Q: The target is H/ACA ribonucleoprotein complex subunit 2, from Tetrapoda: MTKVKKESKSPERTYQELLVNLNPVAQPLASRKLSKKLYKCIKKGVKQKQIRRGVKEVQKFINKGEQGIVVLAGDTLPIEVYCHLPVMCEDHKLPYIYVPSKVDLGAAAGSKRPTCVIMVKAHMDYQEAYDECLEEVQAHPLPL

The starting design is a 93-residue minibinder: ERLRREYLRALRELFSEVAELKREFERLKREAGLDDEEDPEAVANSPEAQEAARKMLAAGERAARRSPSPEYARFLVEIVQVAARRFLEVLAQ

Predicted structure:
Amino acid sequence: MTKVKKESKSPERTYQELLVNLNPVAQPLASRKLSKKLYKCIKKGVKQKQIRRGVKEVQKFINKGEQGIVVLAGDTLPIEVYCHLPVMCEDHKLPYIYVPSKVDLGAAAGSKRPTCVIMVKAHMDYQEAYDECLEEVQAHPLPL
Amino acid sequence: ERLRREYLRALRELFSEVAELKREFERLKREAGLDDEEDPEAVANSPEAQEAARKMLAAGERAARRSPSPEYARFLVEIVQVAARRFLEVLAQ
């Protein structure tokens, strides 16, 4: 079914082109550089089976007390699917950030389908990459 | 920090209401016989769909009036405008 319902399969686009479809809710937004670091960390997390993907799974494991970085796609519609997640992250003291593209976020997780949210957990095999992302997410300027 | 948390909670509450309006529309769609409608644009242009979209926009305006931050109030209005537009677009497909 992926071929029939495939969203636009974009070749790699400039960061500015990705911002065209960005929802106003997508704040804080990762820079191009941080986005690529997050995707790299997620790819490593997939190999170590340290990611949660999708709203229900991420929500479940946040409620169970899992720690990690929550990465949301800022071009995801409808907004109500995920707009509660930042509140949950704030309540659980979890770092969260938006990246511009659900297609790119899905690709980082090894999926041909767009993915609206991924939680990546720390692991010894990529601890340095994870810590760098965590530091930058926690230091990212908050909107307003 | 306090303004950001208030905004995030207002957003969650607003979109809980949006979800309820969509559920109510689905019920009204069945009651009005629109489930049998073969033209998607007729569904999107129906009084029921237009009223649901209007109620979404009104909910956004109420949330914006309660916001202590003009910037966050503006965001709430913009975000619900996107949601209402997308709701009608999906119906028209």
């Amino acid at each position: 079914m992926t071929k029939v319902k495939k969203e636009s399969k974009s070749p790699e686009r400039t960061y500015q082109e990705l911002l065209v479809n960005l929802n106003p809710v997508a704040q804080p937004l990762a820079s191009r550089k941080l986005s690529k670091k997050l995707y790299k960390c997620i790819k490593k997390g997939v190999k170590q089976k340290q990611i949660r993907r999708g709203v229900k799974e991420v929500q479940k494991f946040i409620n169970k007390g899992e720690q990690g970085i929550v990465v949301l796609a800022g071009d995801t519609l409808p907004i109500e699917v995920y707009c509660h997640l930042p509140v949950m992250c704030e309540d659980h003291k979890l770092p969260y950030i938006y990246v511009p593209s659900k297609v790119d976020l899905g690709a980082a997780a090894g999926s041909k389908r767009p993915t609206c949210v991924i939680m990546v957990k720390a692991h010894m095999d990529y601890q340095e990459a994870y810590d760098e992302c965590l530091e930058e997410v926690q230091a990212h300027p908050l909107p307003l | 920090e306090r303004l950001r948390r208030e905004y995030l909670r207002a957003l969650r509450e607003l979109f809980s209401e949006v979800a309820e309006l969509k559920r109510e529309f689905e019920r009204l769609k069945r009651e009005a016989g629109l489930d049998d409608e073969e033209d998607p644009e007729a569904v999107a242009n129906s009084p029921e769909a237009q009223e649901a979209a209007r109620k979404m926009l009104a909910a956004g305006e109420r949330a914006a009036r309660r916001s202590p931050s003009p910037e966050y109030a503006r965001f709430l209005v913009e975000i619900v405008q996107v949601a209402a537009r997308r709701f009608l677009e999906v119906l028209a497909q």

What is the site like?

A: It includes the target's loop residues Pro24, Val25, Leu77, Pro78, Leu142 and Leu144, and a helical stretch where Ile79, Cys83 and Val87 lie among acidic Glu80, Glu90 and Asp91. All structures and outcomes here are computed predictions, not laboratory measurements.

Q: The first candidate has Leu11Lys, in the binder's helix 1. How does it fare?

A: It is expected to hurt. A charge replaces a hydrophobic side chain, but neither this candidate nor the start is placed reliably on the target, so contacts cannot say why.

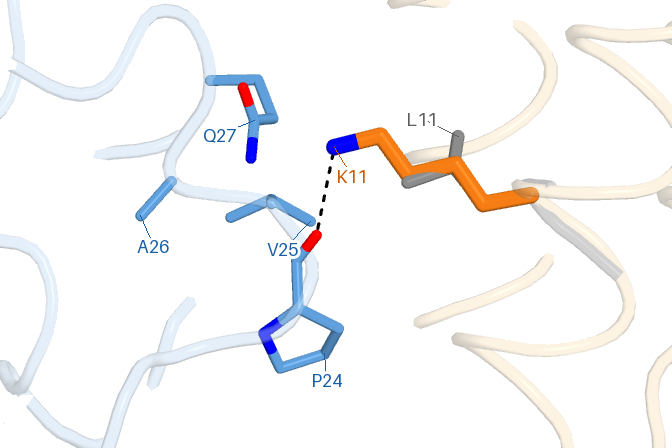
Leu11Lys near target Pro24 and Val25, with the old binder overlaid on the new pose, the old side chain gray, the new orange and target residues blue. Throughout, dashed lines are the polar contacts of just the one model drawn; some don't hold up in repeat predictions, and the text doesn't count them.

Q: What about Phe15Ile in helix 1 with Glu78Arg in helix 4?

A: The pair is also expected to hurt. The binder's placement remains uncertain and the edits cannot be separated. The start is still the running best.

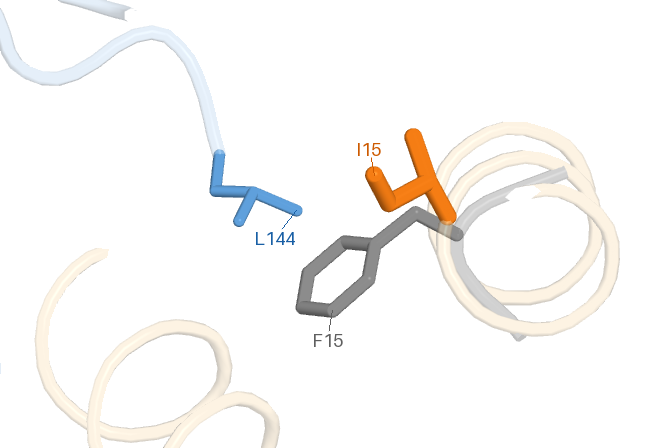
Phe15Ile with target Leu144, the old binder overlaid on the new pose.

Q: And Ile79Val with Ala83Asn, both in helix 4?

A: Together they are expected to help, giving a new running best. A credible interface appears, with the smaller Val79 against target Pro24 and the Asn83 amide hydrogen bonding to target Glu80. Either edit could be responsible.

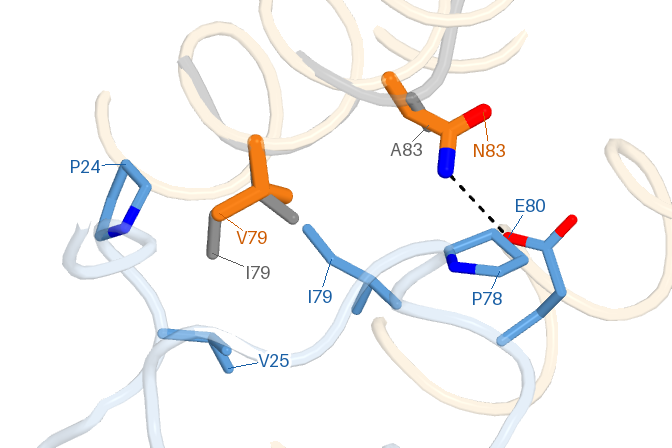
Ile79Val and Ala83Asn near target Pro24, Ile79 and Glu80.

Q: What does adding Arg86His in helix 4 do?

A: It is expected to help greatly, and is carried forward. Arginine touches target Leu77, while histidine meets both Leu77 and Pro78, so a compact ring may suit this nonpolar loop better. Binder Leu8 also gains contact with target Val87, and binder Glu78 with target Pro24, though binder Phe75 leaves target Leu144.

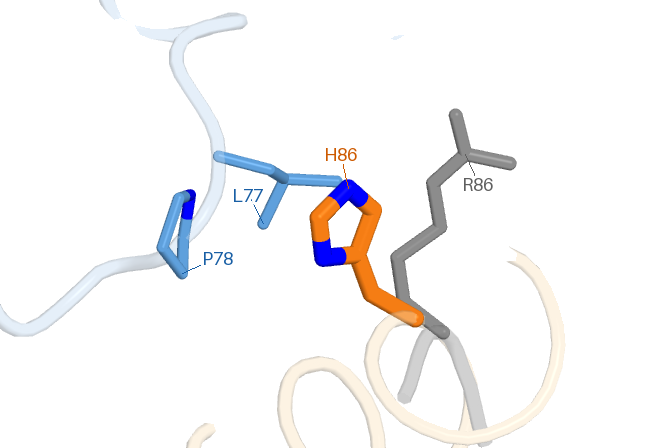
Arg86His beside target Leu77 and Pro78.

Q: How about Phe15Met?

A: That edit is expected to hurt. Methionine reaches the same target residues, Ile79, Glu80 and Cys83, but a flexible chain may cover them less well than a flat ring. Binder Arg12 also loses touch with target Val87.

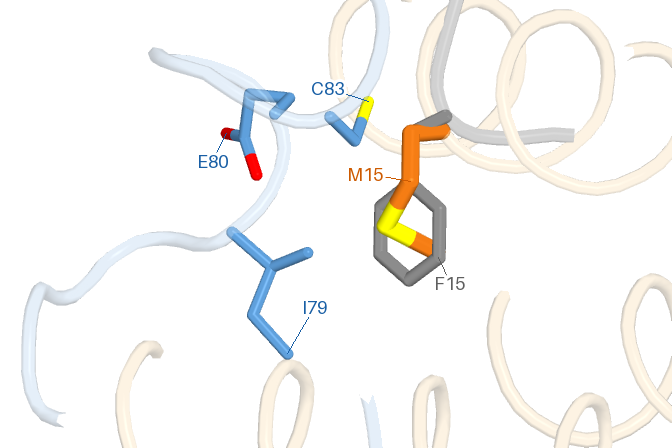
Phe15Met beside target Ile79, Glu80 and Cys83.

Q: And a larger ring, with His86Trp?

A: Tryptophan is expected to hurt, so His86 stays. Both rings lie against target Leu77 and Pro78, and binder Arg12 again loses target Val87. The extra bulk finds no new partner and may shift the binder.

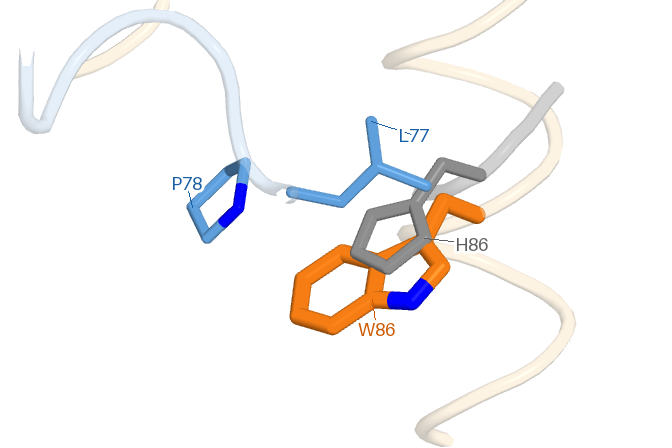
His86Trp beside target Leu77 and Pro78.

Q: What happens with Leu8Ser in helix 1 and Val82Lys in helix 4?

A: They are expected to hurt badly. In the running best, Leu8 rests on target Pro86, Val87 and Glu90, and Val82 on target Pro24 and Leu77. With both made polar, the binder has no dependable placement, plausibly through lost hydrophobic packing, though each edit's share is unknown.

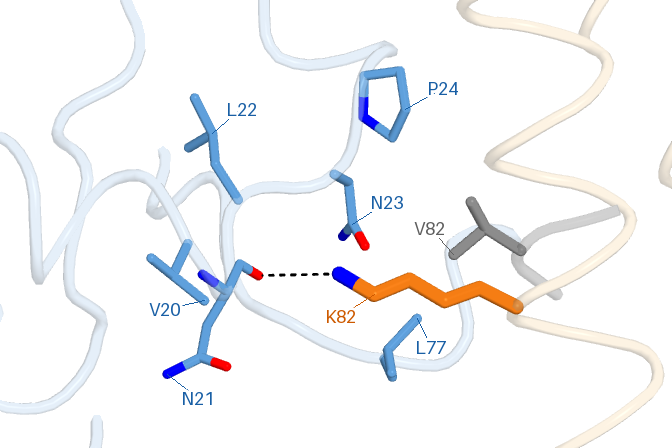
Val82Lys near target Asn23, Pro24 and Leu77.

Q: What about Val79Ala?

A: This one is expected to help, and joins the running best. Valine presses on target Pro24, Val25 and Ile79, whereas alanine only grazes them. Binder Leu11 now reaches target Val25, suggesting that less bulk here lets other side chains settle closer.

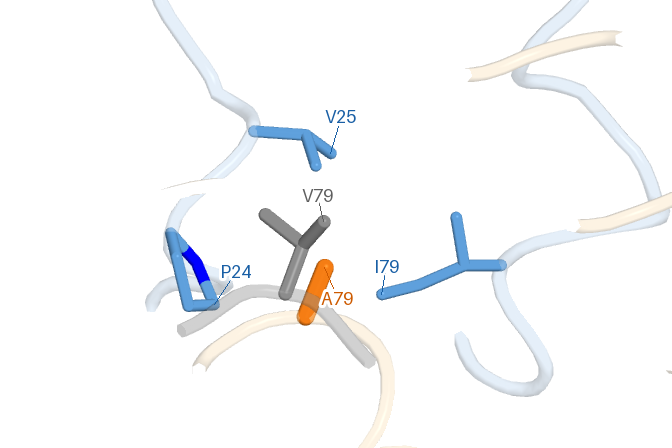
Val79Ala among target Pro24, Val25 and Ile79.

Q: How does Phe15Tyr compare?

A: It is expected to hurt a great deal. The ring still meets target Ile79, Glu80 and Cys83, but binder Leu8 loses target Val87. Perhaps the added hydroxyl is hard to accommodate; the contacts hardly explain so large an effect.

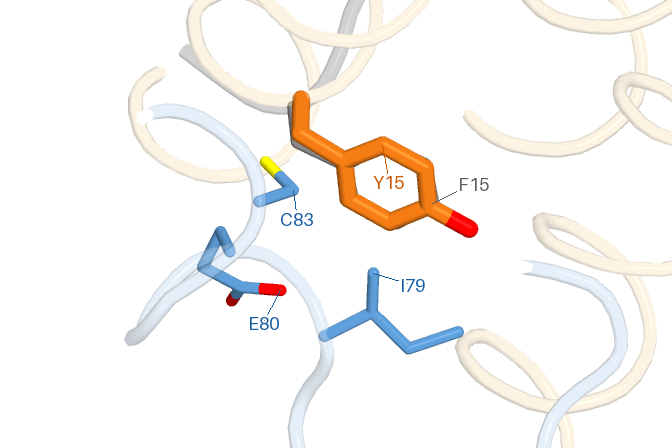
Phe15Tyr beside target Ile79, Glu80 and Cys83.

Q: And Phe15Tyr combined with His86Met?

A: That candidate is likewise expected to hurt severely. Phe15's packing on the target helix and His86's on target Leu77 and Pro78 give way to an uncertain arrangement. Tyrosine is already costly alone, so methionine's part is unclear.

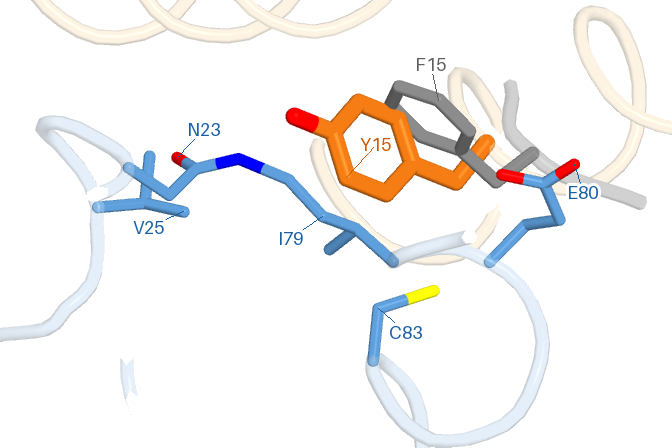
Phe15Tyr near target Val25, Ile79, Glu80 and Cys83.

Q: What does Ala79Tyr do?

A: It is expected to hurt sharply. Alanine lightly brushes target Pro24, Val25 and Ile79, and with tyrosine no reliable complex emerges. Crowding is the likely reason, consistent with alanine outranking valine.

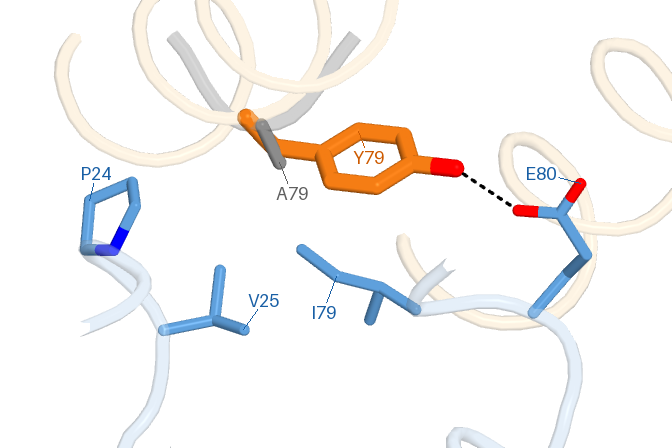
Ala79Tyr near target Pro24, Val25 and Ile79.

Q: And returning to alanine with Asn83Ala?

A: Little change is expected, and Asn83 stays. Asparagine touches target Pro78 and Ile79 and hydrogen bonds to the target's Ile79 backbone and Glu80; alanine keeps no consistent contact. Binder Val82 meanwhile trades target Leu77 for Ile79. Those hydrogen bonds may only just repay the cost of displacing water.

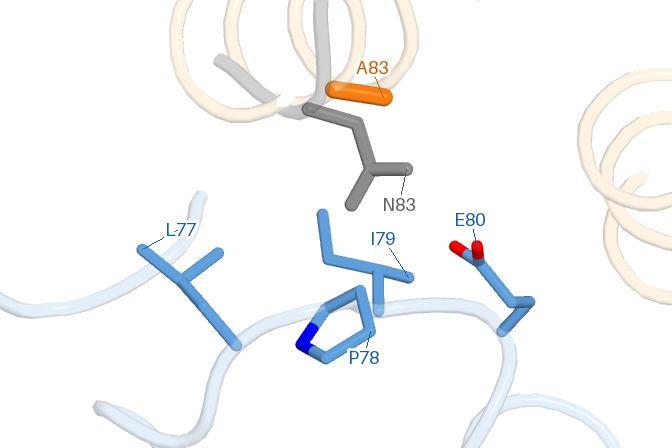
Asn83Ala near target Pro78, Ile79 and Glu80.

Q: What about Arg4Phe in helix 1 with Asn83Val?

A: This pair is expected to hurt considerably. Arg4's salt bridge to target Glu90 goes, while phenylalanine keeps target Leu142 and adds Gln27 and Pro143. Val83 touches only target Ile79, without hydrogen bonds. Binder Leu8 also loses target Val87, and binder Val82 loses target Leu77. This candidate alone cannot apportion the cost.

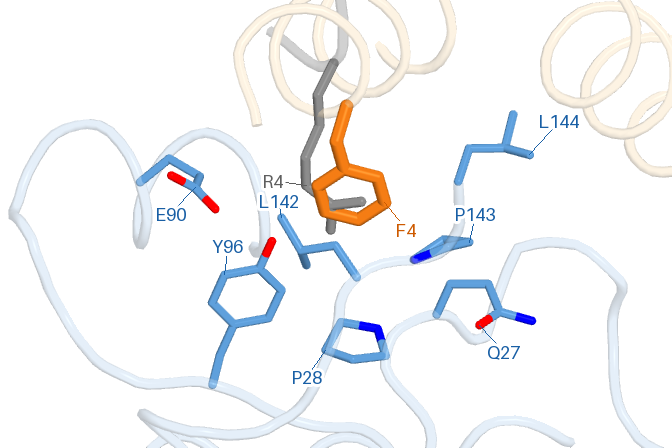
Arg4Phe near target Gln27, Glu90, Leu142 and Pro143.

Q: How do Lys22Arg in helix 1 and His86Met fare together?

A: They are expected to hurt substantially. Arginine preserves lysine's salt bridge to target Glu80 but moves its packing from there to target Pro78, and binder Ala19 picks up target Glu80. Methionine keeps target Leu77 and loses Pro78. Losing the histidine ring may matter, but neither edit is isolated.

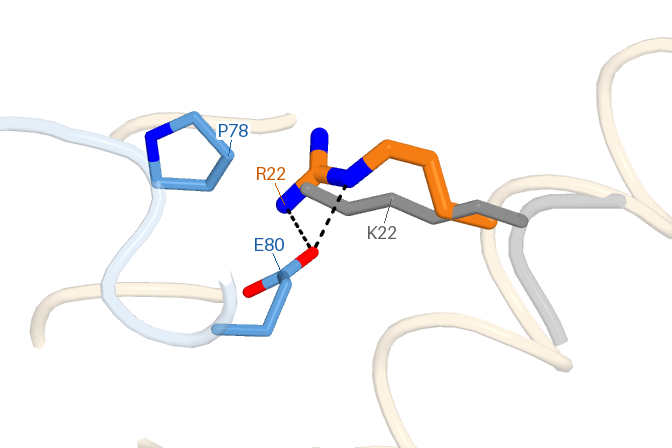
Lys22Arg beside target Pro78 and Glu80.

Q: And Phe75Ile, in helix 4?

A: Isoleucine is expected to help, and enters the running best. Phenylalanine has no stable partner at this stage, whereas the branched chain sits on target Pro24 and Val25, apparently a good hydrophobic match. Binder Arg4 also gains a hydrogen bond to the backbone of target Gln27.

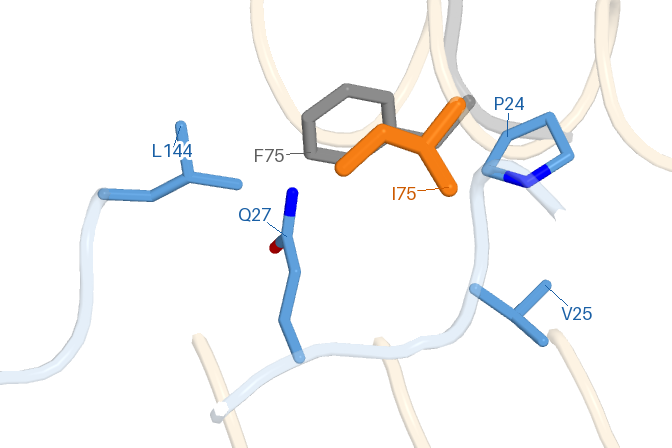
Phe75Ile near target Pro24, Val25 and Leu144.

Q: What about Tyr7Phe with Phe15Ile, both in helix 1?

A: The combination is expected to hurt heavily. Tyr7's faint contact with target Val25 disappears, while Ile15 still meets target Ile79, Glu80 and Cys83. Binder Arg4 loses its bond to target Gln27, and binder Leu11 and Lys22 lose packing on target Cys83 and Glu80 respectively. Helix 1 may sit differently, through either edit.

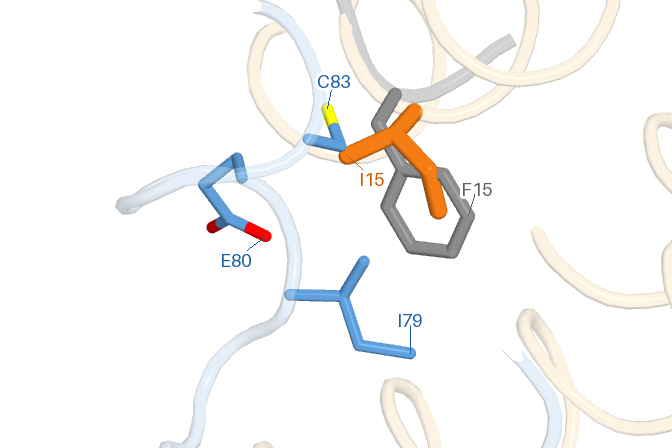
Phe15Ile beside target Ile79, Glu80 and Cys83.

Q: And Arg4Phe by itself?

A: It is expected to be roughly neutral, so Arg4 remains. The salt bridge to target Glu90 and hydrogen bonds to target Gln27 and Tyr96 vanish, as does binder Leu8's contact with target Val87. In possible compensation, phenylalanine keeps target Leu142 and adds Pro143, whose backbone now hydrogen bonds with binder Tyr72. This points toward Asn83Val in the earlier pairing, although the background has since changed.

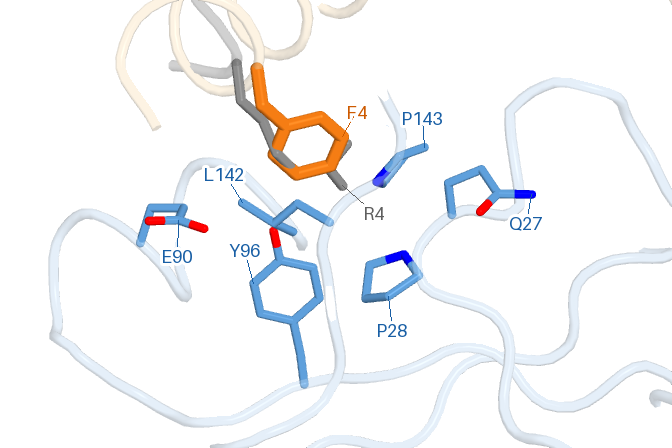
Arg4Phe near target Glu90, Tyr96, Leu142 and Pro143.

Q: Which candidate is best overall?

A: The one with Phe75Ile, Ile79Ala, Ala83Asn and Arg86His relative to the start. It ranks far above the start and has a confidently predicted interface: ERLRREYLRALRELFSEVAELKREFERLKREAGLDDEEDPEAVANSPEAQEAARKMLAAGERAARRSPSPEYARILVEAVQVNARHFLEVLAQ

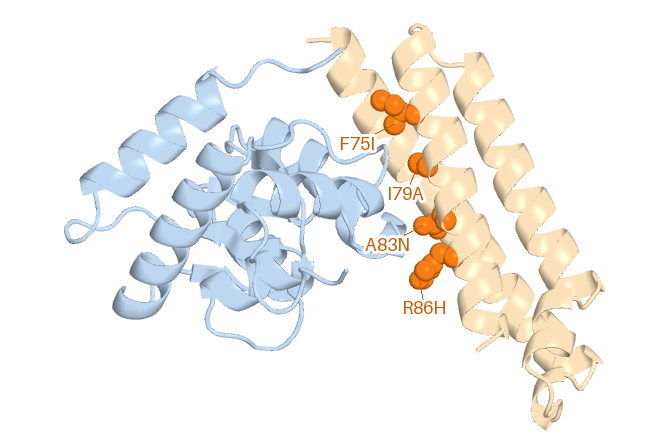
The whole final complex, with the target pale blue, the binder pale orange and side chains that differ from the start as orange spheres.

Q: So what does this target want from a binder?

A: The predictions favor closely fitted hydrophobic packing from two helices. On binder helix 1, Leu8, Leu11 and Phe15 cover the target helix from Ile79 to Glu90, with phenylalanine preferred at 15 over methionine and especially tyrosine. Binder Arg4, Arg5, Arg9 and Lys22 pair with the target's acidic residues, though position 4 also accepts phenylalanine.

On binder helix 4, they favor isoleucine at 75 and tiny alanine at 79 by target Pro24 and Val25, and compact histidine at 86 against target Leu77 and Pro78. Binder position 83 takes asparagine or alanine about equally, while valine is suspect. They argue against bulk at binder position 79, arginine or tryptophan at 86, and making 8 and 82 polar together.